Student: The target is the stage 0 sporulation protein A homolog from Acetivibrio.

Target sequence: MKKVLLVNDSKFESMILKDMLVSIGYIAGIADEYDAIEKVQDMRPDYIIINRVMKEIYGDELASKIKARFPEIKCILSSCDSISIDDYKNSGIDAVIRTPVDQYRLKAVLKNVEYLKNDIRK

Starting minibinder: QLLEFSDSEYRIIHRIFRLFDIQFEKLEKKGLSAEELVEKLKRFFKKFIRIELSSITSEESKEKVYSFVSKTVTAVFKQILEEAKNQ

Folding the sequences together gives this model.
């Protein structure tokens, strides 16, 4: 079963996304910008869904730091704004998702990231 | 099947969830039981949701946004109660 770490400074938004991830068959953990790296080491997630705007650090900046240490982890950047993956090419962001999101769109994004990365690693 | 939201619907839903996040943080500081916390959040939702949806003129849009938000916050309330049982 694939594992997702949610990184967000909003507890309410984290609980929303966790409920959706569990309902579509994922193991979900919750972190904030302060404990994200520690929880990556402990959980060894396959994916991180990281919110772009957080109090202490932007999500793409933190994702870059995580990818430098754990290059196998697939990073999804979430935002309430409409954002383009092209703006985050150099940050190690593998996909973007606009929130709020329903469970079907969330599942589709995760499946797309899984297939594209596997093909590239040939 | 897939819910689609306009830009204005995204903004209204985001505002609702942000207001919930603020209210949730305030109530957590009071040291309430999980049941008391959920009860107060439910009262907040009932009072607040009508105000936030009042700017939506389309009844179809209003029903879609209400249905999504209601299901979503109910799932969070259930999570709060379940986590309290697991300590």
């Amino acid at each position: 079963m694939k594992k997702v770490l949610l990184v967000n400074d909003s507890k309410f938004e984290s609980m929303i996304l966790k409920d959706m991830l569990v309902s579509i068959g994922y193991i979900a953990g919750i972190a904030d910008e302060y404990d994200a790296i520690e929880k990556v080491q402990d959980m060894r997630p396959d994916y991180i869904i990281i919110n772009r705007v957080m109090k202490e650090i932007y999500g793409d900046e933190l994702a870059s730091k995580i990818k430098a240490r754990f290059p196998e982890i697939k990073c999804i950047l979430s935002s309430c704004d409409s954002i383009s993956i092209d703006d985050y090419k150099n940050s190690g962001i593998d996909a973007v998702i606009r929130t709020p999101v329903d469970q079907y769109r969330l599942k589709a994004v995760l499946k797309n990231v899984e297939y594209l990365k596997n093909d590239i690693r040939k | 099947q897939l819910l689609e939201f306009s830009d204005s619907e995204y903004r209204i839903i985001h505002r609702i969830f942000r207001l919930f996040d603020i209210q949730f943080e305030k109530l957590e500081k009071k040291g309430l039981s999980a049941e008391e916390l959920v009860e107060k959040l439910k009262r907040f939702f009932k009072k607040f949701i009508r105000i936030e949806l009042s700017s939506i003129t389309s009844e179809e849009s209003k029903e879609k946004v209400y249905s999504f938000v209601s299901k979503t916050v109910t799932a969070v309330f259930k999570q709060i109660l379940e986590e309290a049982k697991n300590q």

Tutor: All structures and binding effects discussed here come from prediction rather than measurement.

Student: What does His14→Thr + Arg18→His do to the binder?

Tutor: This variant is predicted to bind more tightly and becomes the parent. Both positions are in the first helix. Thr14 rests against the target's Cys80, as histidine did, and neither residue at position 18 holds a steady contact. The contacts don't explain the gain, and neither replacement can be credited alone.

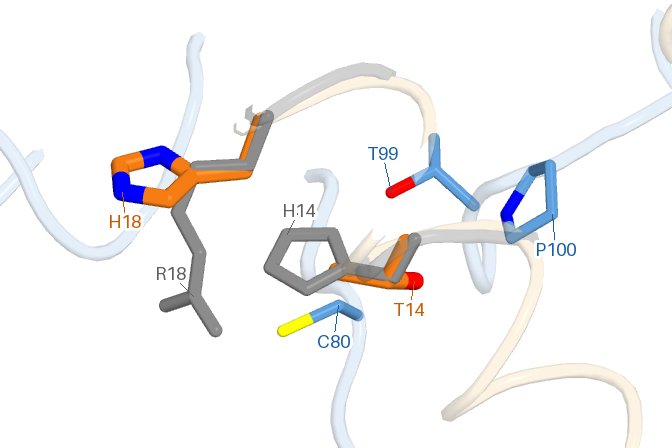
His14→Thr + Arg18→His near the target's Cys80, Thr99 and Pro100, with old side chains in gray, new ones in orange and target residues in blue. The close-ups each come from a single predicted structure, whose polar contacts are dashed; some don't hold up in repeat predictions, and the text doesn't count them.

Student: What about Phe17→Tyr, in the same helix?

Tutor: Predicted affinity is higher, so Tyr17 is carried forward. Phenylalanine lay against the target's Phe12, Ile16 and Pro100, whereas tyrosine meets Glu13 and Ile16. A ring with a polar tip may suit this border between nonpolar and charged surface. The gain comes even though the binder's Leu2 loosens from the target's Tyr104 and Arg105, and its Phe24 from Met15.

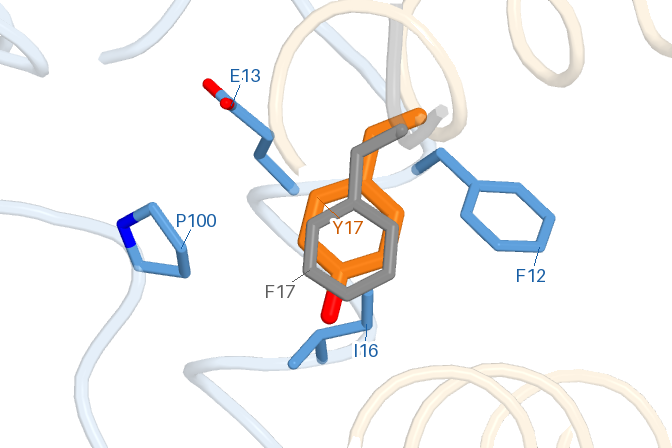
Phe17→Tyr with the target's Phe12, Glu13, Ile16 and Pro100.

Student: How does Val76→Ala + Gln79→Ala fare?

Tutor: It outperforms the parent in silico and takes its place. In the third helix, Ala76 keeps valine's contacts with the target's Phe12 and Met15 but loses Ile16. Ala79 still touches Met15, without glutamine's hydrogen bond to that residue's backbone. The binder's Ile80 gains contact with Met15, while its Tyr17 leaves Glu13. Smaller side chains may let this helix settle better against the target, though their separate effects are unknown.

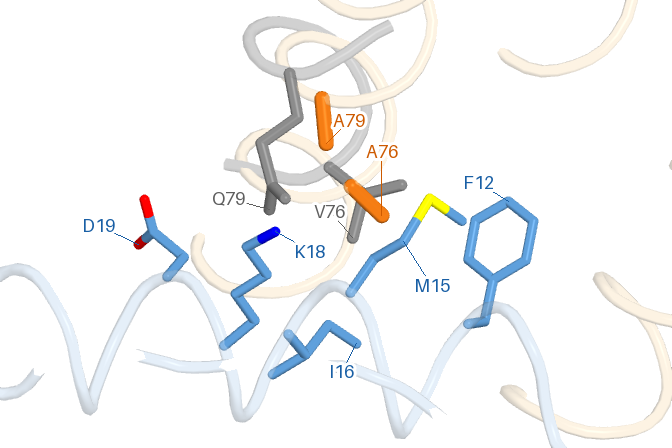
Val76→Ala + Gln79→Ala with the target's Phe12, Met15, Ile16, Lys18 and Asp19.

Student: And Leu3→Tyr, in the opening loop?

Tutor: Predicted binding is about the same, so the parent stays. Tyrosine gives up leucine's packing against the target's Asp102, keeps the backbone hydrogen bond to it and adds one to Arg105. Main-chain bonding needs no particular side chain, which may explain the tolerance.

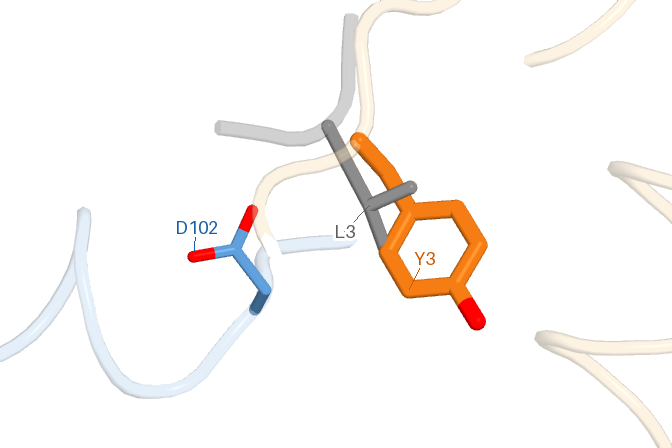
Leu3→Tyr beside the target's Asp102.

Student: What happens with Ile13→Asn?

Tutor: It is predicted to bind far more weakly and is dropped. Both side chains touch the target's Pro100 from the first helix, and the binder's Tyr17 now reaches that proline too. The likely problem is chemical: a proline ring suits a hydrocarbon neighbor but offers no hydrogen-bonding partner to asparagine's amide.

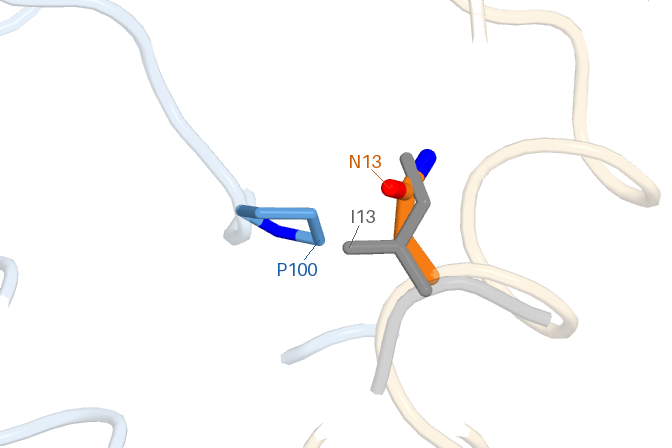
Ile13→Asn against the target's Pro100.

Student: What comes of Tyr10→Asp + Ala75→Val?

Tutor: The pair is predicted to impair binding, and the parent is kept. Tyr10, in the first helix, lay across the target's Arg98, Thr99 and Pro100. Aspartate forms a salt bridge with Arg98 and still touches Pro100, but loses Thr99. Val75 meets the target's Asp19 as alanine did. The binder's Phe68 also loses Val101 and Asp102, and its Leu3 stops packing against Asp102. A salt bridge may be a poor trade for a broad ring, although valine could share the blame.

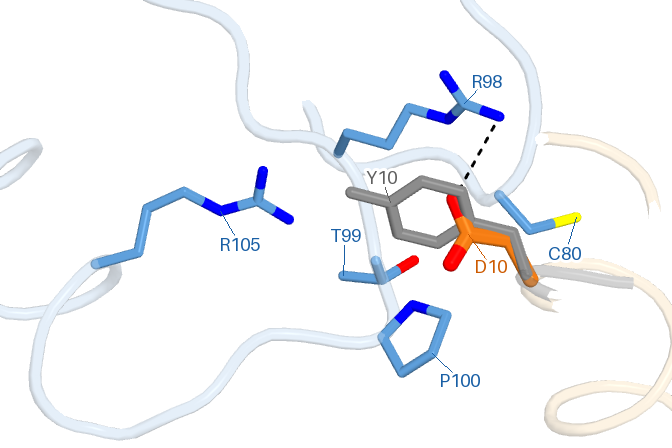
Tyr10→Asp with the target's Cys80, Arg98, Thr99, Pro100 and Arg105.

Student: Does Gln1→Ser make a difference?

Tutor: Predicted affinity hardly moves, and the parent stands. Glutamine only grazed the target's Asp102 and Tyr104, and serine grazes Asp102. This end of the chain seems to contribute little.

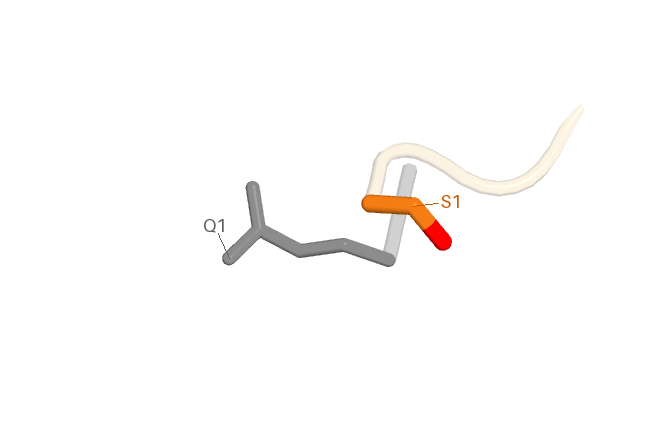
Gln1→Ser, with no target residue close enough to be drawn.

Student: How about Arg11→Ser + Asp21→Ile?

Tutor: That variant underperforms badly in silico and is set aside. Both replacements remove polar links from the first helix. Arg11 formed a salt bridge with the target's Asp81, while serine has no steady contact. Asp21 hydrogen-bonded to the target's Ser10 and the backbone of Lys11 and Phe12, whereas isoleucine simply leans on Phe12.

The binder's Tyr10 also loses Thr99 and Pro100, and new contacts from its Tyr17 to Glu13 and Pro100 evidently don't compensate. The polar links probably help position the helix, but this pair can't show which matters more.

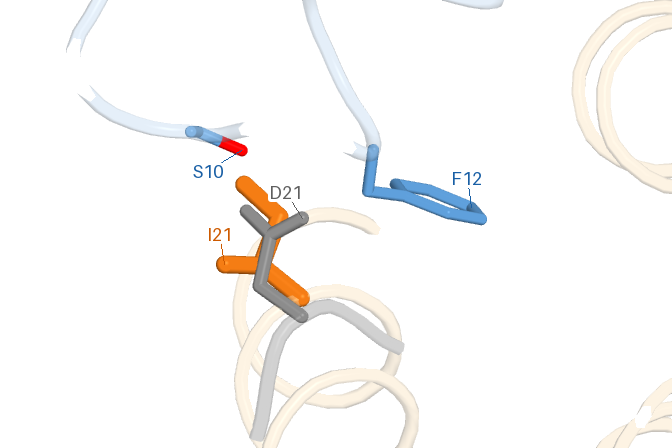
Asp21→Ile with the target's Ser10 and Phe12, the old binder overlaid on the new pose.

Student: What is the effect of Leu3→Val + Phe24→Tyr?

Tutor: Binding is predicted to be essentially unchanged, so neither is adopted. Val3 keeps the backbone hydrogen bond to the target's Asp102 without leucine's packing. Tyr24, in the first helix, covers the target's Lys11 and Phe12 as phenylalanine did. The binder's Glu28 loses its salt bridge to Lys11, and its Tyr17 regains Glu13.

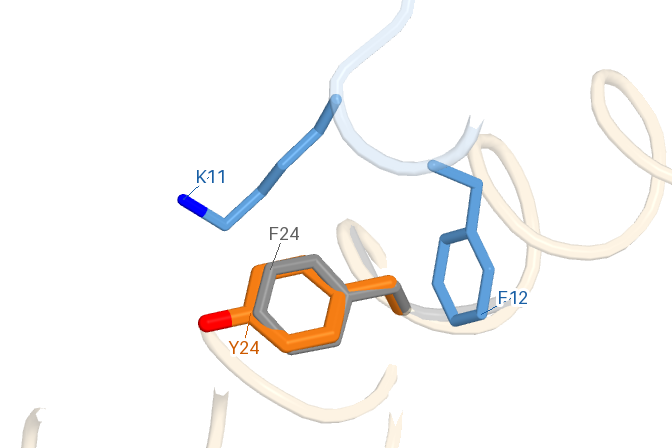
Phe24→Tyr with the target's Lys11 and Phe12.

Student: And Phe24→Tyr alone?

Tutor: It also performs about like the parent in silico, and the parent remains. The ring contacts persist, with the same shifts at the binder's Glu28 and Tyr17. The hydroxyl appears to offer no net benefit, and the Glu28 salt bridge looks dispensable here.

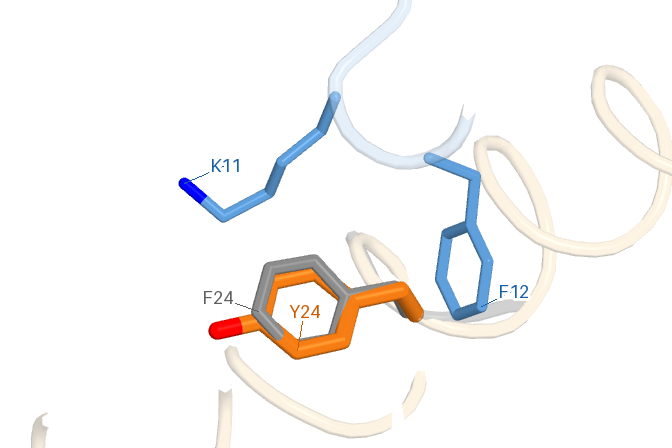
Phe24→Tyr as a single replacement, beside the target's Lys11 and Phe12.

Student: What does Ala84→Gly do?

Tutor: It leaves predicted affinity about level and isn't kept. Neither residue makes steady contact with the target from this end of the third helix. Glycine tends to loosen helices, but that may matter little so near the terminus. The binder's Leu3 stops packing against Asp102, at no apparent cost.

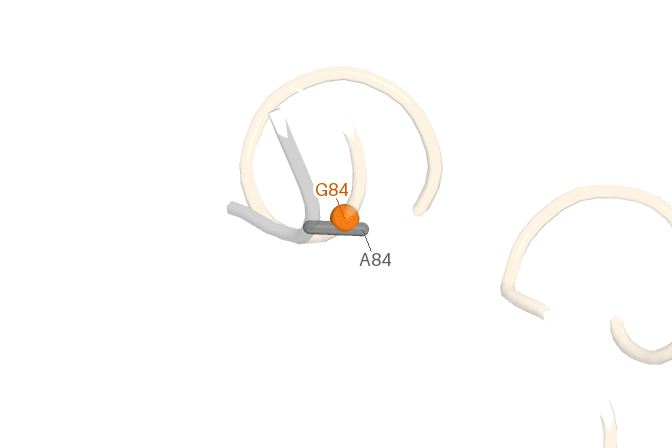
Ala84→Gly, with no target residue near enough to show.

Student: How does Phe5→Ile + Leu41→His turn out?

Tutor: It is predicted to weaken binding greatly, so the parent stays. Loop position 5 only brushes the target's Pro100 with either side chain. Leu41 reached from the second helix to the target's Phe12, a contact histidine doesn't hold, and the binder's Ala76 loses Met15. Disturbed nonpolar packing around Phe12 is a plausible cause, though losing Phe5 could also affect the binder's own fold.

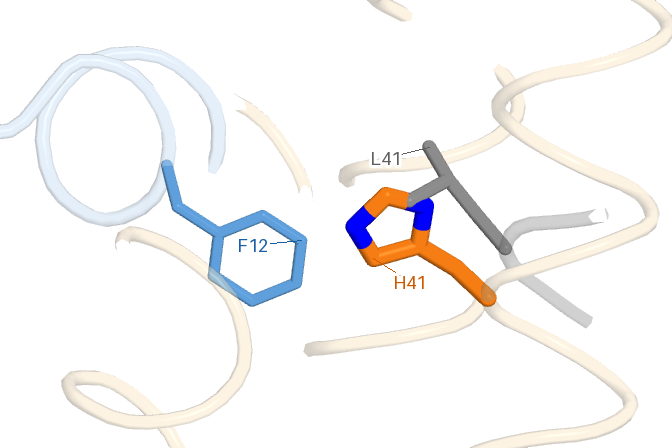
Leu41→His near the target's Phe12.

Student: What about Leu2→Arg + Thr72→Ala?

Tutor: Predicted affinity is lower, and the variant is discarded. Leu2 skimmed the target's Asp102, Tyr104 and Arg105, and arginine brings a positive charge close to Arg105. In the third helix, Ala72 still touches the target's Ile16, with less bulk than threonine. Repulsion, thinner packing or both may be responsible, despite the binder's Tyr17 picking up Glu13 and Pro100.

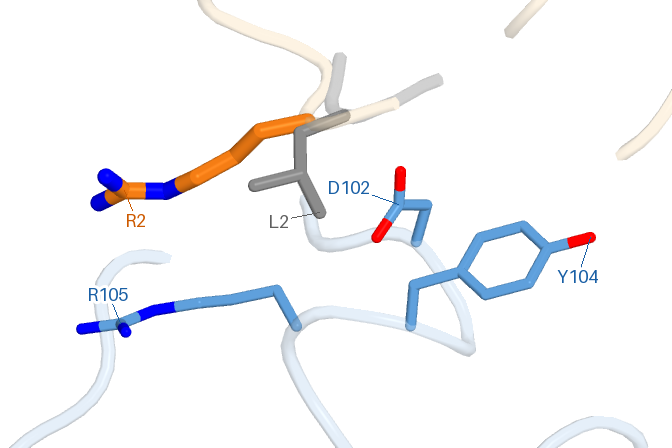
Leu2→Arg with the target's Asp102, Tyr104 and Arg105.

Student: And Gln1→Met + Leu41→Ile?

Tutor: This one is predicted to bind much more weakly and isn't carried forward. Met1 loses glutamine's faint contacts, and Ile41 hardly reaches the target's Phe12. Since serine was tolerated at position 1, and both variants altering Leu41 fare badly, position 41 is the stronger suspect, though it is never changed alone. Isoleucine is just as nonpolar but branches nearer the backbone, so leucine's shape may be what counts.

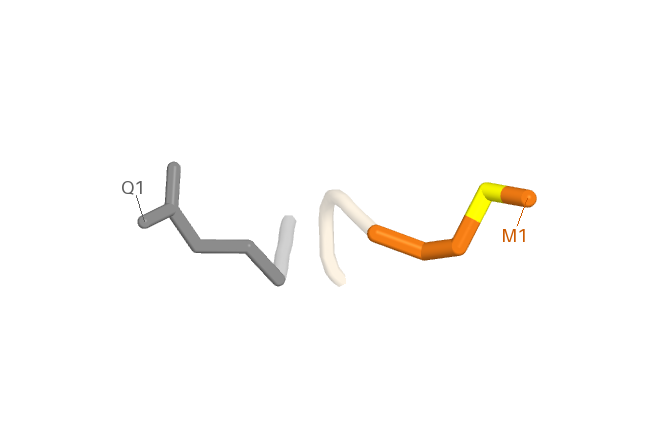
Gln1→Met with the old binder overlaid on the new pose and no target residue close enough to be drawn.

Student: What follows from Phe20→Ile + Ile80→Leu?

Tutor: The variant underperforms in silico, leaving the parent in place. Ile20 still meets the target's Phe12, and Leu80 still meets Met15, but the surroundings shift. The binder's Asp21 loses its hydrogen bond to Ser10, its Ala75 leaves Asp19, and its Phe24 trades Phe12 for Met15, while its Val73 gains Phe12. An aromatic ring at position 20 may fit this cluster better, but either replacement could cause the rearrangement.

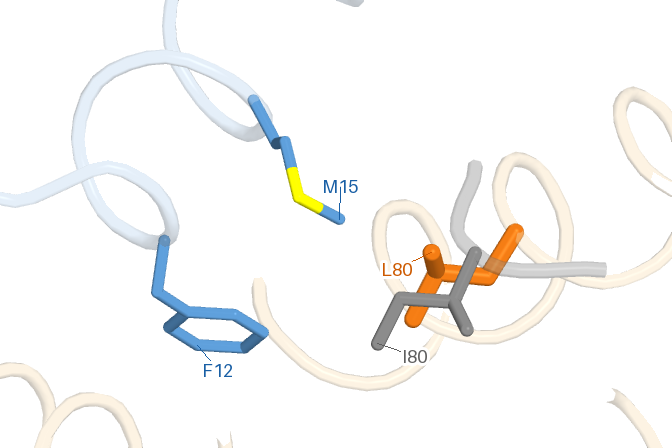
Ile80→Leu with the target's Phe12 and Met15.

Student: How does Phe24→Trp compare?

Tutor: No real change in binding is predicted, so phenylalanine stays. The larger ring keeps the target's Lys11 and Phe12 and adds Met15. The binder's Tyr17 gains Phe12 and Glu13, and its Val73 gains Phe12, but its Ala76 loses Met15. This position seems to accept various aromatic rings without rewarding extra size.

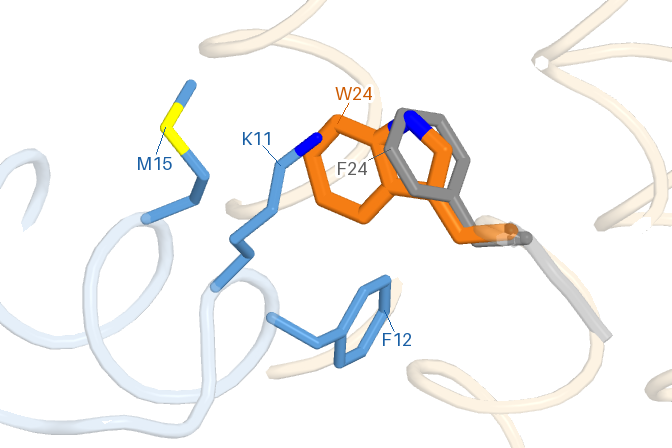
Phe24→Trp with the target's Lys11, Phe12 and Met15.

Student: What does Leu3→Lys + Tyr10→Asp give?

Tutor: Predicted affinity is far lower, and the parent is retained. Asp10 again pairs with the target's Arg98 and touches Pro100 while losing Thr99. Lys3 has no steady contact, so the backbone hydrogen bond to the target's Asp102, which tyrosine and valine preserved, is gone. The drop exceeds that of the other Asp10 variant, suggesting an added cost when the loop lets go.

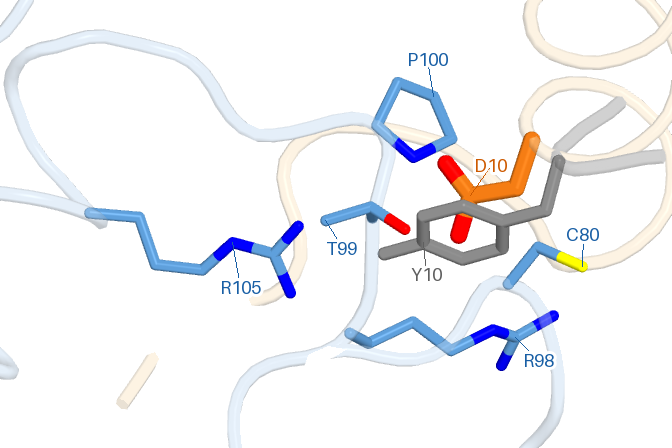
Tyr10→Asp among the target's Cys80, Arg98, Thr99, Pro100 and Arg105.

Student: And Ile13→Leu + Phe68→Asn?

Tutor: Together they are predicted to impair binding severely, and neither is kept. Leu13 still touches the target's Pro100. Phe68, in the third helix, covered Pro100, Val101 and Asp102, whereas asparagine only grazes Asp102. The binder's Tyr10 loses Pro100, its Tyr17 moves from Ile16 to Pro100, and its Asp21 loses the bond to Lys11's backbone. Removing the large ring is the likelier cause, although position 13 has already shown sensitivity.

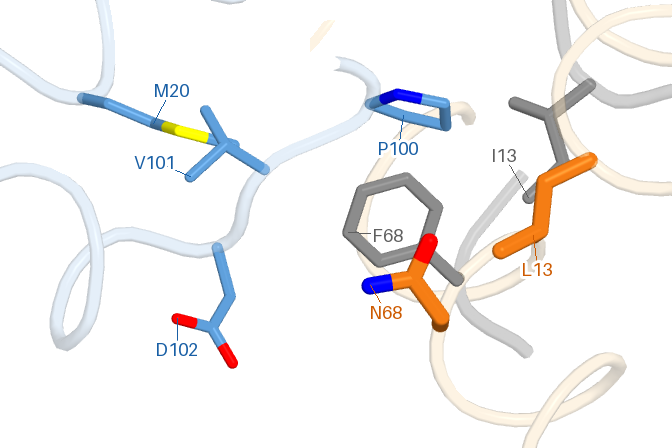
Ile13→Leu + Phe68→Asn with the target's Met20, Pro100, Val101 and Asp102.

Student: Which design comes out best overall?

Tutor: The one carrying His14→Thr + Phe17→Tyr + Arg18→His + Val76→Ala + Gln79→Ala. It is predicted to bind far more tightly than the starting design, with a confidently modelled interface.

Its sequence: QLLEFSDSEYRIITRIYHLFDIQFEKLEKKGLSAEELVEKLKRFFKKFIRIELSSITSEESKEKVYSFVSKTVTAAFKAILEEAKNQ

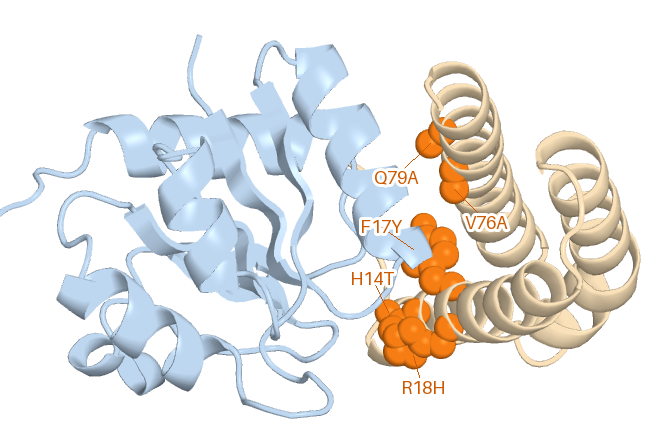
The whole final complex, with the target in pale blue, the binder in pale orange and side chains that differ from the start as orange spheres.

Student: So what does this target want from a binder?

Tutor: The predictions favor close, mostly nonpolar cover of two patches. Around the target's Phe12, Met15 and Ile16, that means the binder's Tyr17, Phe20 and Leu41, an aromatic ring at position 24, and alanines at 76 and 79. Around the target's Pro100, it means the binder's Ile13 and the broad rings of Tyr10 and Phe68.

They also favor keeping certain polar links: the binder's Asp21 to the target's Ser10 and adjoining backbone, Arg11 to the target's Asp81, and the backbone bond from position 3 to the target's Asp102. Binder positions 1 and 84 look more forgiving.

The changes to avoid are small polar side chains facing Pro100, lost reach toward Phe12, removal of the Arg11 and Asp21 links, and possibly positive charge beside the target's Arg105. Much of this is inferred from paired replacements, with the most direct support for tyrosine at position 17 and isoleucine at position 13.